Biochemist: The target is an RNA binding protein from Paeniglutamicibacter gangotriensis: MHHDGGMAKSESFHIQIRDESIRLGQLLKLASFAEDGFHAKQMIEDGMVTVNGEVDTRRGAQIRNGDIVRVNGESVIVETA

The starting design is a 93-residue minibinder: QEQAGSISEAIRVIKSSIEKVENAPNLSEIPNINLFIPADGDELGPIRIRMPRLRKKKKKKKGGGEEEEELRRMRRSLLNFLRRILRRLERQQ

Computed backbone of the complex, before any changes:
Amino acid sequence: MHHDGGMAKSESFHIQIRDESIRLGQLLKLASFAEDGFHAKQMIEDGMVTVNGEVDTRRGAQIRNGDIVRVNGESVIVETA
Amino acid sequence: QEQAGSISEAIRVIKSSIEKVENAPNLSEIPNINLFIPADGDELGPIRIRMPRLRKKKKKKKGGGEEEEELRRMRRSLLNFLRRILRRLERQQ
């Protein structure tokens, strides 16, 4: 799919975390998609966040190496050390 | 101050990174970005931002416009991200 780029991996940069996983809410704060934990919770519960193309409404969802998180048309790929 | 200039250092580094991304002539000139973001409680410490690999097996011939479009998209996405981080850091002061 060339024109709408719904799976535009080449547009995503990697953000490296220290641990093997990170909670989705923490990731949104780390990547500044959310300003604080409350904002992250709201975004997640409102269905604004996808993980590997699927909406995830669990703020405690474990995000691991290689996962792609997308919010508002912006995405990052999580990478472990 | 709260961390002996650590936030100020992070802001300075991210502003420099934004400038480099804005001025990169091609994708190979967009640097990997290493930030040290001071903790705001349970913050995770150092952040490394790495650019994706662009060399796909299908890219054996210069498409001209495709690489320029990719650069524009990547630049925009990365700048949006860096500017969000910058605004957050500035609010933490």

Where do they meet?

Structural biologist: The site spans target residues Lys9 to Gln16 and Gln26 to Glu35, plus a few near the C-terminus. The binder's second strand pairs with the target's His14 and Gln16 through backbone hydrogen bonds, while its second helix runs past the target's Glu11, Phe13 and Ser32. All structures and binding outcomes here are computational estimates, and none has been measured.

Biochemist: Each mutant is compared with its parent, the best design so far. What does p.Leu78Val do?

Structural biologist: It ranks lower. Leu78, in the binder's second helix, rests against the target's Phe13. Valine is shorter and may cover that ring less well in this parent, but the mutant cannot be placed reliably enough to tell.

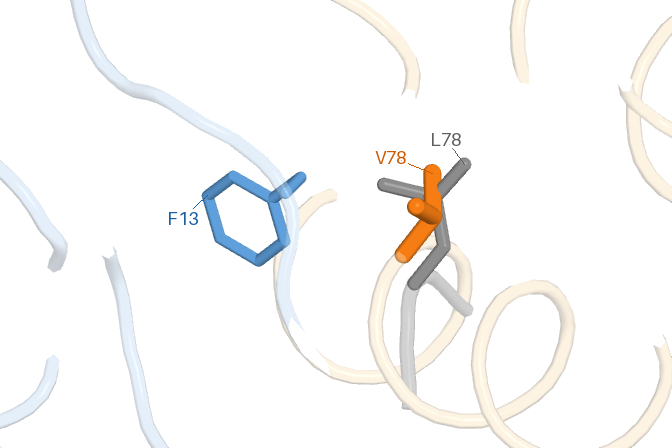
Binder substitution p.Leu78Val beside target Phe13, with the old side chain gray, the new one orange and target residues blue. Throughout, dashed lines are the polar contacts of just the one model drawn; the text goes by what most predictions agree on, which may be fewer bonds.

Biochemist: And p.Gly45Gln with p.Ile85Val?

Structural biologist: Predicted affinity rises, making this the parent. In the second strand, Gln45 brushes the target's Arg18 and Leu30, where glycine made no lasting contact. Helical Val85 grazes target Ser32, while isoleucine also grazed Ala31. Binder Ile49 gains target Ile15, and binder Leu44 loses Leu30. Neither substitution can be credited separately.

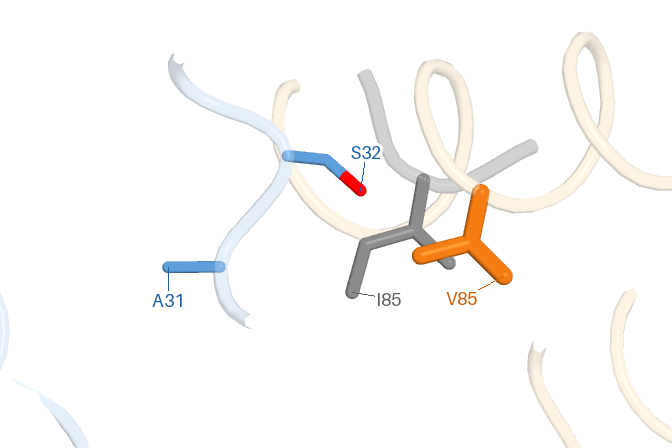
Substitution p.Ile85Val near target Ala31 and Ser32.

Biochemist: What about p.Ala39Met?

Structural biologist: It is expected to help, and we keep it. Alanine, in the first strand, has no stable contact, whereas methionine reaches the target's Lys29 and Leu30. Its flexible, nonpolar chain probably suits the leucine and the lysine's hydrocarbon stem. The gain comes despite binder Ile47 losing target Ile15.

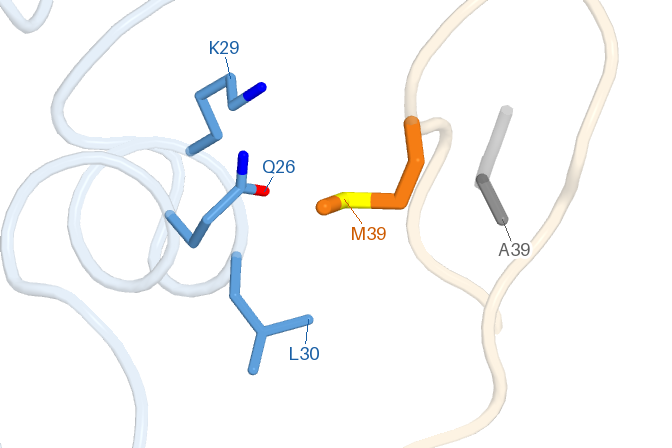
Substitution p.Ala39Met with target Gln26, Lys29 and Leu30.

Biochemist: How about p.Gln45Lys and p.Ile49Asn?

Structural biologist: That mutant ranks far lower, with no dependable binding geometry. In the parent, Gln45 lies against the target's Arg18 and Leu30, and Ile49 against its Phe13 and Ile15. Lysine could repel the arginine, and asparagine would put a polar amide on a hydrophobic patch. Either might be responsible.

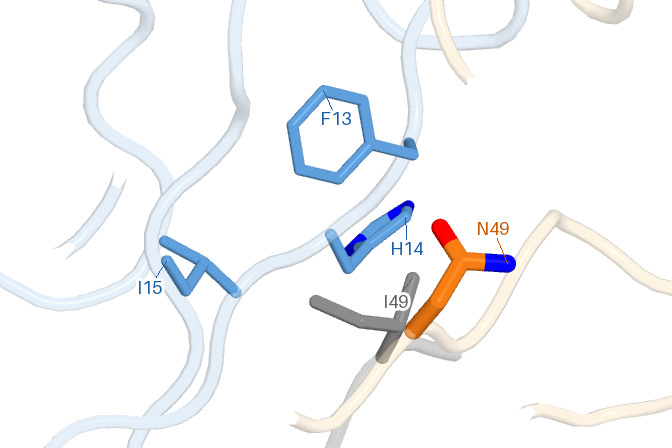
Substitution p.Ile49Asn with target Phe13, His14 and Ile15.

Biochemist: And p.Met39Ile together with p.Arg48Phe?

Structural biologist: Predicted affinity falls. Ile39 still meets the target's Leu30 but no longer its Lys29, perhaps because it lacks methionine's reach. Phe48 preserves arginine's backbone hydrogen bond and side-chain contact with target Gln16. The visible loss is at 39, though phenylalanine may also contribute.

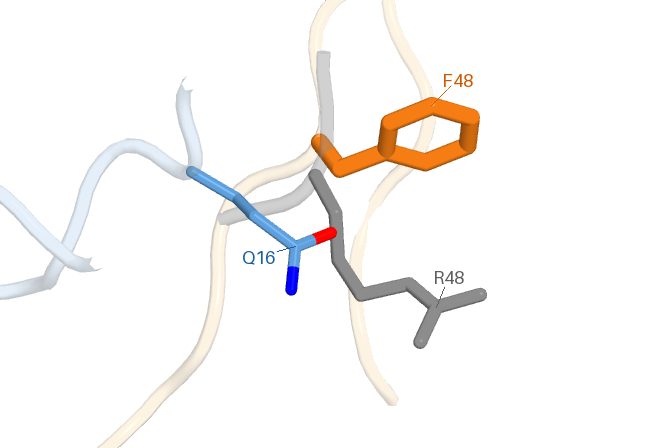
Substitution p.Arg48Phe beside target Gln16.

Biochemist: What happens with p.Ile37Lys?

Structural biologist: It is expected to hurt. Lysine retains this first-strand position's contact with target Leu30, touches Ser32 and hydrogen-bonds to the Lys29 backbone. However, binder Arg88 loses its hydrogen bonds to that backbone and to Ser32. The new cation may compete with Arg88, a cost that small gains elsewhere apparently don't repay.

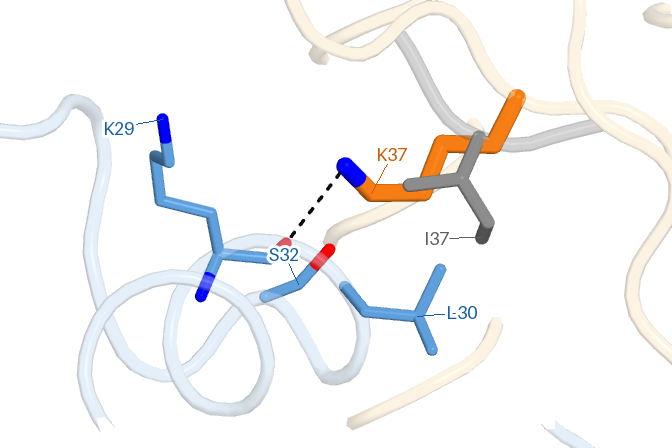
Substitution p.Ile37Lys with target Lys29, Leu30 and Ser32.

Biochemist: Take p.Gln45Ser, p.Ile49Ala, p.Arg84Lys and p.Arg91Ile.

Structural biologist: The combination ranks lower. Ser45 loses the target's Arg18 and Leu30, and Ala49 holds Phe13 but not Ile15. On the helix, Lys84 forms a salt bridge with target Glu74 but gives up arginine's hydrogen bonds to the Ala31 and Ser32 backbone, along with its Phe33 contact. Ile91 cannot maintain the salt bridge to target Glu35. The cost could be spread among all these losses.

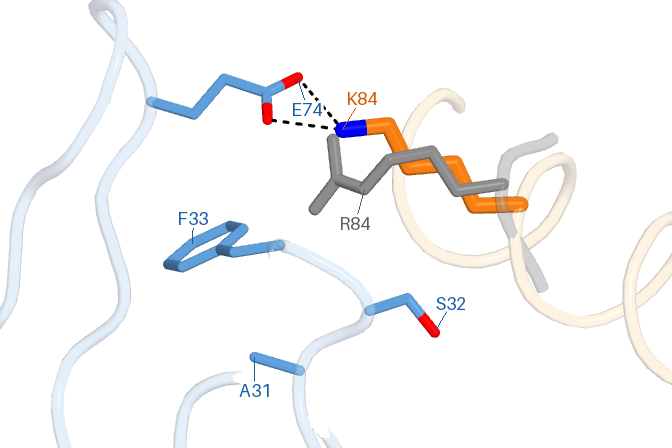
Substitution p.Arg84Lys with target Ala31, Ser32, Phe33 and Glu74.

Biochemist: What if p.Met74Leu accompanies p.Leu78Val?

Structural biologist: Predicted affinity rises, and both pass into the parent. Helical Leu74 adds target Ser12 to methionine's contact with Glu11, and Val78 still meets Phe13. Binder Arg73 gains a salt bridge to Glu11, while binder Ile47 and Arg50 pick up target Ile15 and Glu79. Valine's earlier cost therefore seems to depend on context, whether that means Leu74 or the other intervening substitutions.

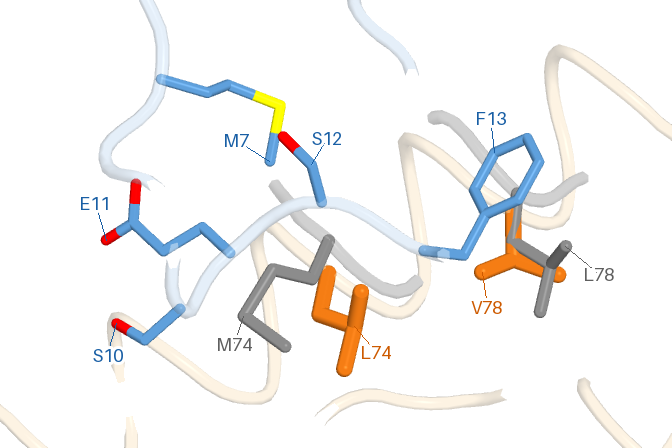
Substitutions p.Met74Leu and p.Leu78Val with target Met7, Ser10, Glu11, Ser12 and Phe13.

Biochemist: And p.Ile37Val, p.Arg50Gln, p.Leu74Met and p.Arg84Trp?

Structural biologist: They rank far lower, and the modelled complex is too uncertain to read. Glutamine cannot reproduce Arg50's salt bridge to target Glu79, and bulky tryptophan is unlikely to match Arg84's hydrogen bonds to the target backbone. The other substitutions alter residues touching target Leu30, Glu11 and Ser12, so no single cause is established.

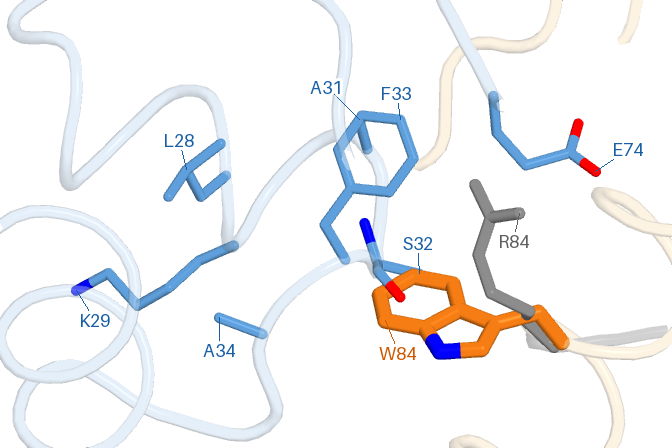
Substitution p.Arg84Trp, overlaid on the parent's pose, with target Leu28, Lys29, Ala31, Ser32, Phe33, Ala34 and Glu74.

Biochemist: Consider p.Asp40Glu, p.Pro46Tyr, p.Ile47Thr and p.Arg88Glu.

Structural biologist: Predicted affinity falls sharply, and no credible docking emerges. The parent's Arg88 hydrogen-bonds to target Lys29, Ser32 and Glu35 and pairs with Glu35's charge, so glutamate there would probably be repelled. Threonine makes position 47 more polar against target Ile15 and Leu30. Asp40's salt bridge to Lys29 and Pro46's light contact with target Arg18 could also be disturbed.

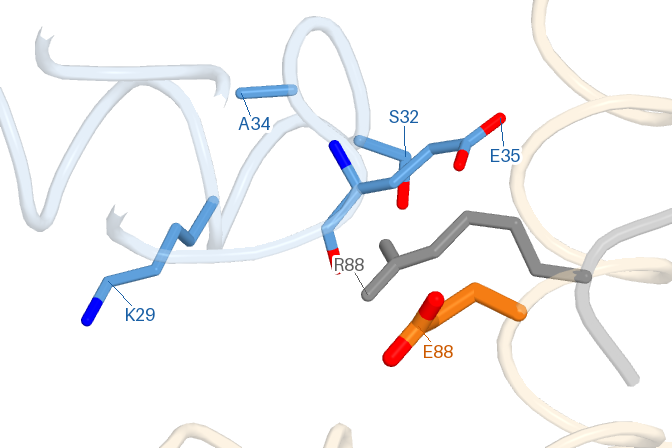
Substitution p.Arg88Glu with target Lys29, Ser32, Ala34 and Glu35.

Biochemist: What does p.Gln1Pro do?

Structural biologist: The ranking is essentially unchanged, so the parent stays. Neither residue engages the target from the binder's N-terminus. Binder Glu70 no longer sits close to the like charge of target Glu11, without evident benefit.

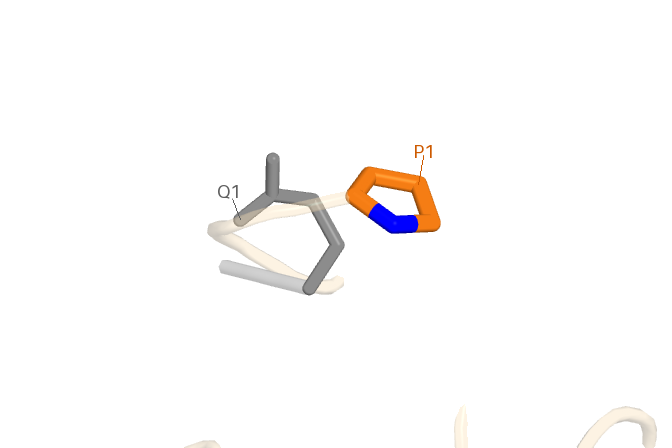
Substitution p.Gln1Pro, with no target residue near enough to draw.

Biochemist: And p.Arg48Ile with p.Pro52Ile?

Structural biologist: This pair is expected to hurt badly. Ile48 preserves the contacts with target Gln16. In the loop after that strand, however, Pro52 sits against the target's Ser10 and Ser12, whereas isoleucine meets its His14 and Ile77. Binder Arg50 and Glu70 also lose packing against target Glu79 and Glu11. Proline's rigid ring may set the loop's path, although its effect isn't isolated.

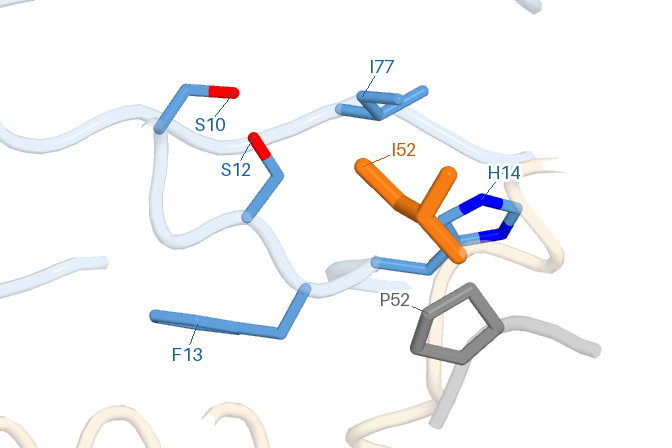
Substitution p.Pro52Ile with target Ser10, Ser12, Phe13, His14 and Ile77.

Biochemist: How do p.Lys15Arg and p.Glu70Ala fare?

Structural biologist: Predicted affinity holds about level, and neither is kept. Position 15, in the binder's first helix, stays off the interface. Ala70 still touches target Glu11 without the like charge, while binder Arg50 loses packing against Glu79. Any repulsion may be minor, or its relief offset.

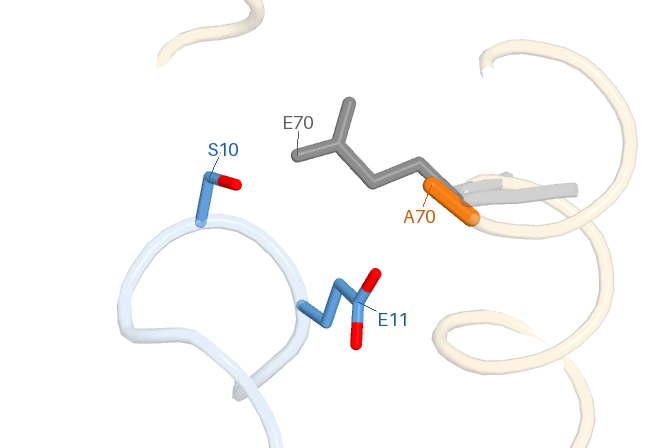
Substitution p.Glu70Ala near target Ser10 and Glu11.

Biochemist: What about p.Gln45Phe, p.Arg48Met, p.Ile49Val and p.Val78Ala?

Structural biologist: The mutant ranks lower. Phe45 leans on target Leu30, and Met48 maintains the Gln16 contacts. But Val49 loses target Ile15, and Ala78 only skims Phe13. Binder Phe81 picks up Ile15, while other contacts shift around the edges. The smaller side chains plausibly leave the hydrophobic patch underfilled.

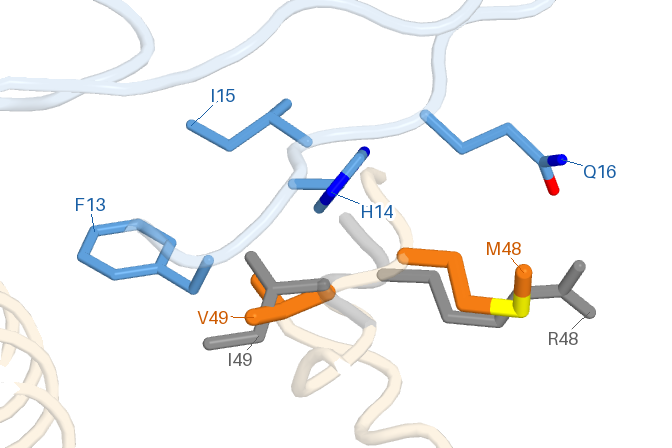
Substitutions p.Arg48Met and p.Ile49Val with target Phe13, His14, Ile15 and Gln16.

Biochemist: And p.Ile33Leu plus p.Ile37Val?

Structural biologist: They make little difference to the ranking, and the parent stands. In the first strand, position 33 doesn't engage the target with either residue, and Val37 meets target Leu30 as isoleucine does. A smaller nonpolar side chain seems sufficient there.

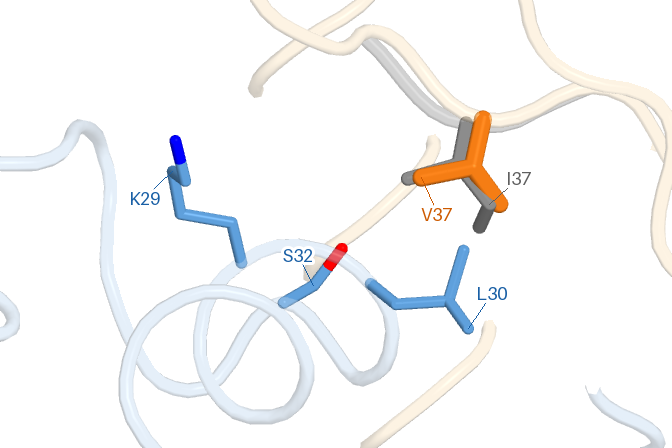
Substitution p.Ile37Val with target Lys29, Leu30 and Ser32.

Biochemist: Now p.Glu2Pro, p.Ser6Thr, p.Ile33Leu and p.Ile47Val?

Structural biologist: This set ranks higher and becomes the parent. Binder positions 2, 6 and 33 remain off the interface, and Val47 keeps isoleucine's contacts with target Ile15 and Leu30. The contacts don't explain the gain.

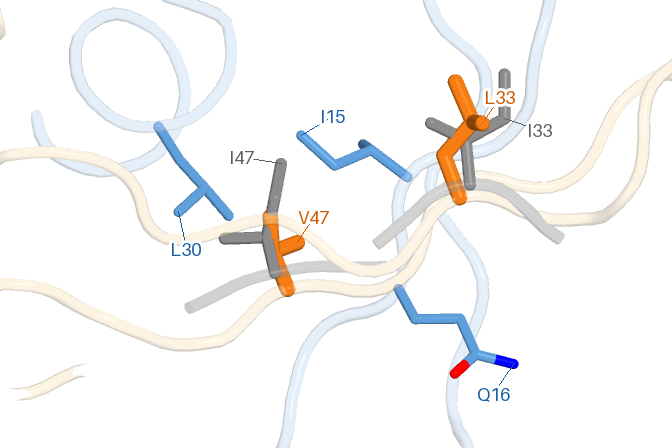
Substitutions p.Ile47Val and p.Ile33Leu with target Ile15, Gln16 and Leu30.

Biochemist: And p.Met39Ala, p.Asn80Ser, p.Phe81His and p.Val85Ile?

Structural biologist: Predicted affinity falls steeply. Ala39 surrenders target Lys29 and Leu30, reversing an earlier gain. Ser80 keeps the hydrogen bond to target Glu74, and Ile85 still grazes Ser32. His81 retains target Phe13 and Ala31, adds Phe33 and hydrogen-bonds to the Ala31 backbone, a bond that binder Arg84 loses. Binder Ile49 also loses Ile15. Removing methionine probably contributes, and polar histidine may suit this patch less than phenylalanine.

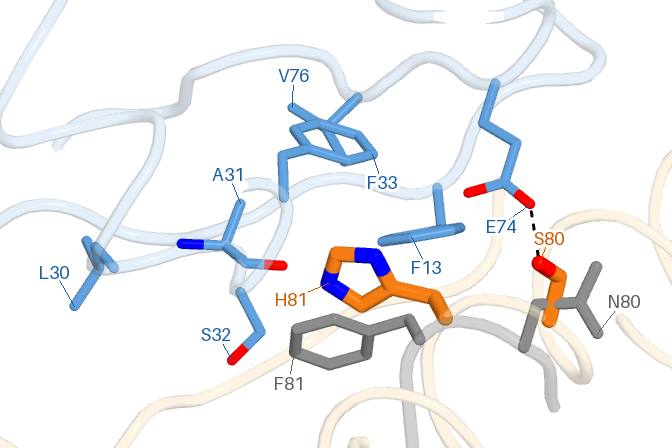
Substitutions p.Phe81His and p.Asn80Ser with target Phe13, Leu30, Ala31, Ser32, Phe33, Glu74 and Val76.

Biochemist: Which design comes out on top?

Structural biologist: The one carrying p.Glu2Pro, p.Ser6Thr, p.Ile33Leu, p.Ala39Met, p.Gly45Gln, p.Ile47Val, p.Met74Leu, p.Leu78Val and p.Ile85Val. It ranks far higher than the start, with a confidently predicted interface: QPQAGTISEAIRVIKSSIEKVENAPNLSEIPNLNLFIPMDGDELQPVRIRMPRLRKKKKKKKGGGEEEEELRRLRRSVLNFLRRVLRRLERQQ

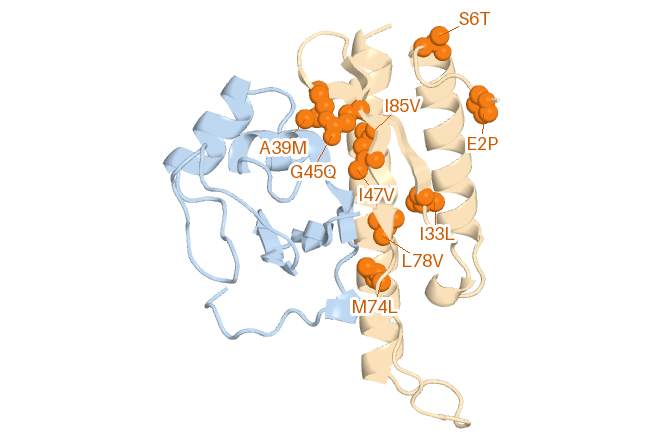
The final complex, with the target pale blue, the binder pale orange and side chains that differ from the start as orange spheres.

Biochemist: So what does this target want from a binder?

Structural biologist: The predictions favor a strand that pairs with the target's His14 and Gln16 through binder residues 50 and 48, beside nonpolar cover for target Phe13, Ile15 and Leu30. That cover comes from isoleucine or valine at binder positions 37 and 47, Ile49, Val78 alongside Leu74, and Phe81. Long, flexible Met39 has the clearest individual support.

Around that core, they favor binder Arg84 and Arg88 donating hydrogen bonds to the target backbone between Lys29 and Glu35, Arg50 and Arg73 pairing with target Glu79 and Glu11, and Pro52 in the loop. They disfavor lysine at 37 and, more tentatively because the substitutions come in groups, polar residues in the core, shorter side chains at 39 or 49, and replacing Pro52 or the arginines at 50, 84 and 88.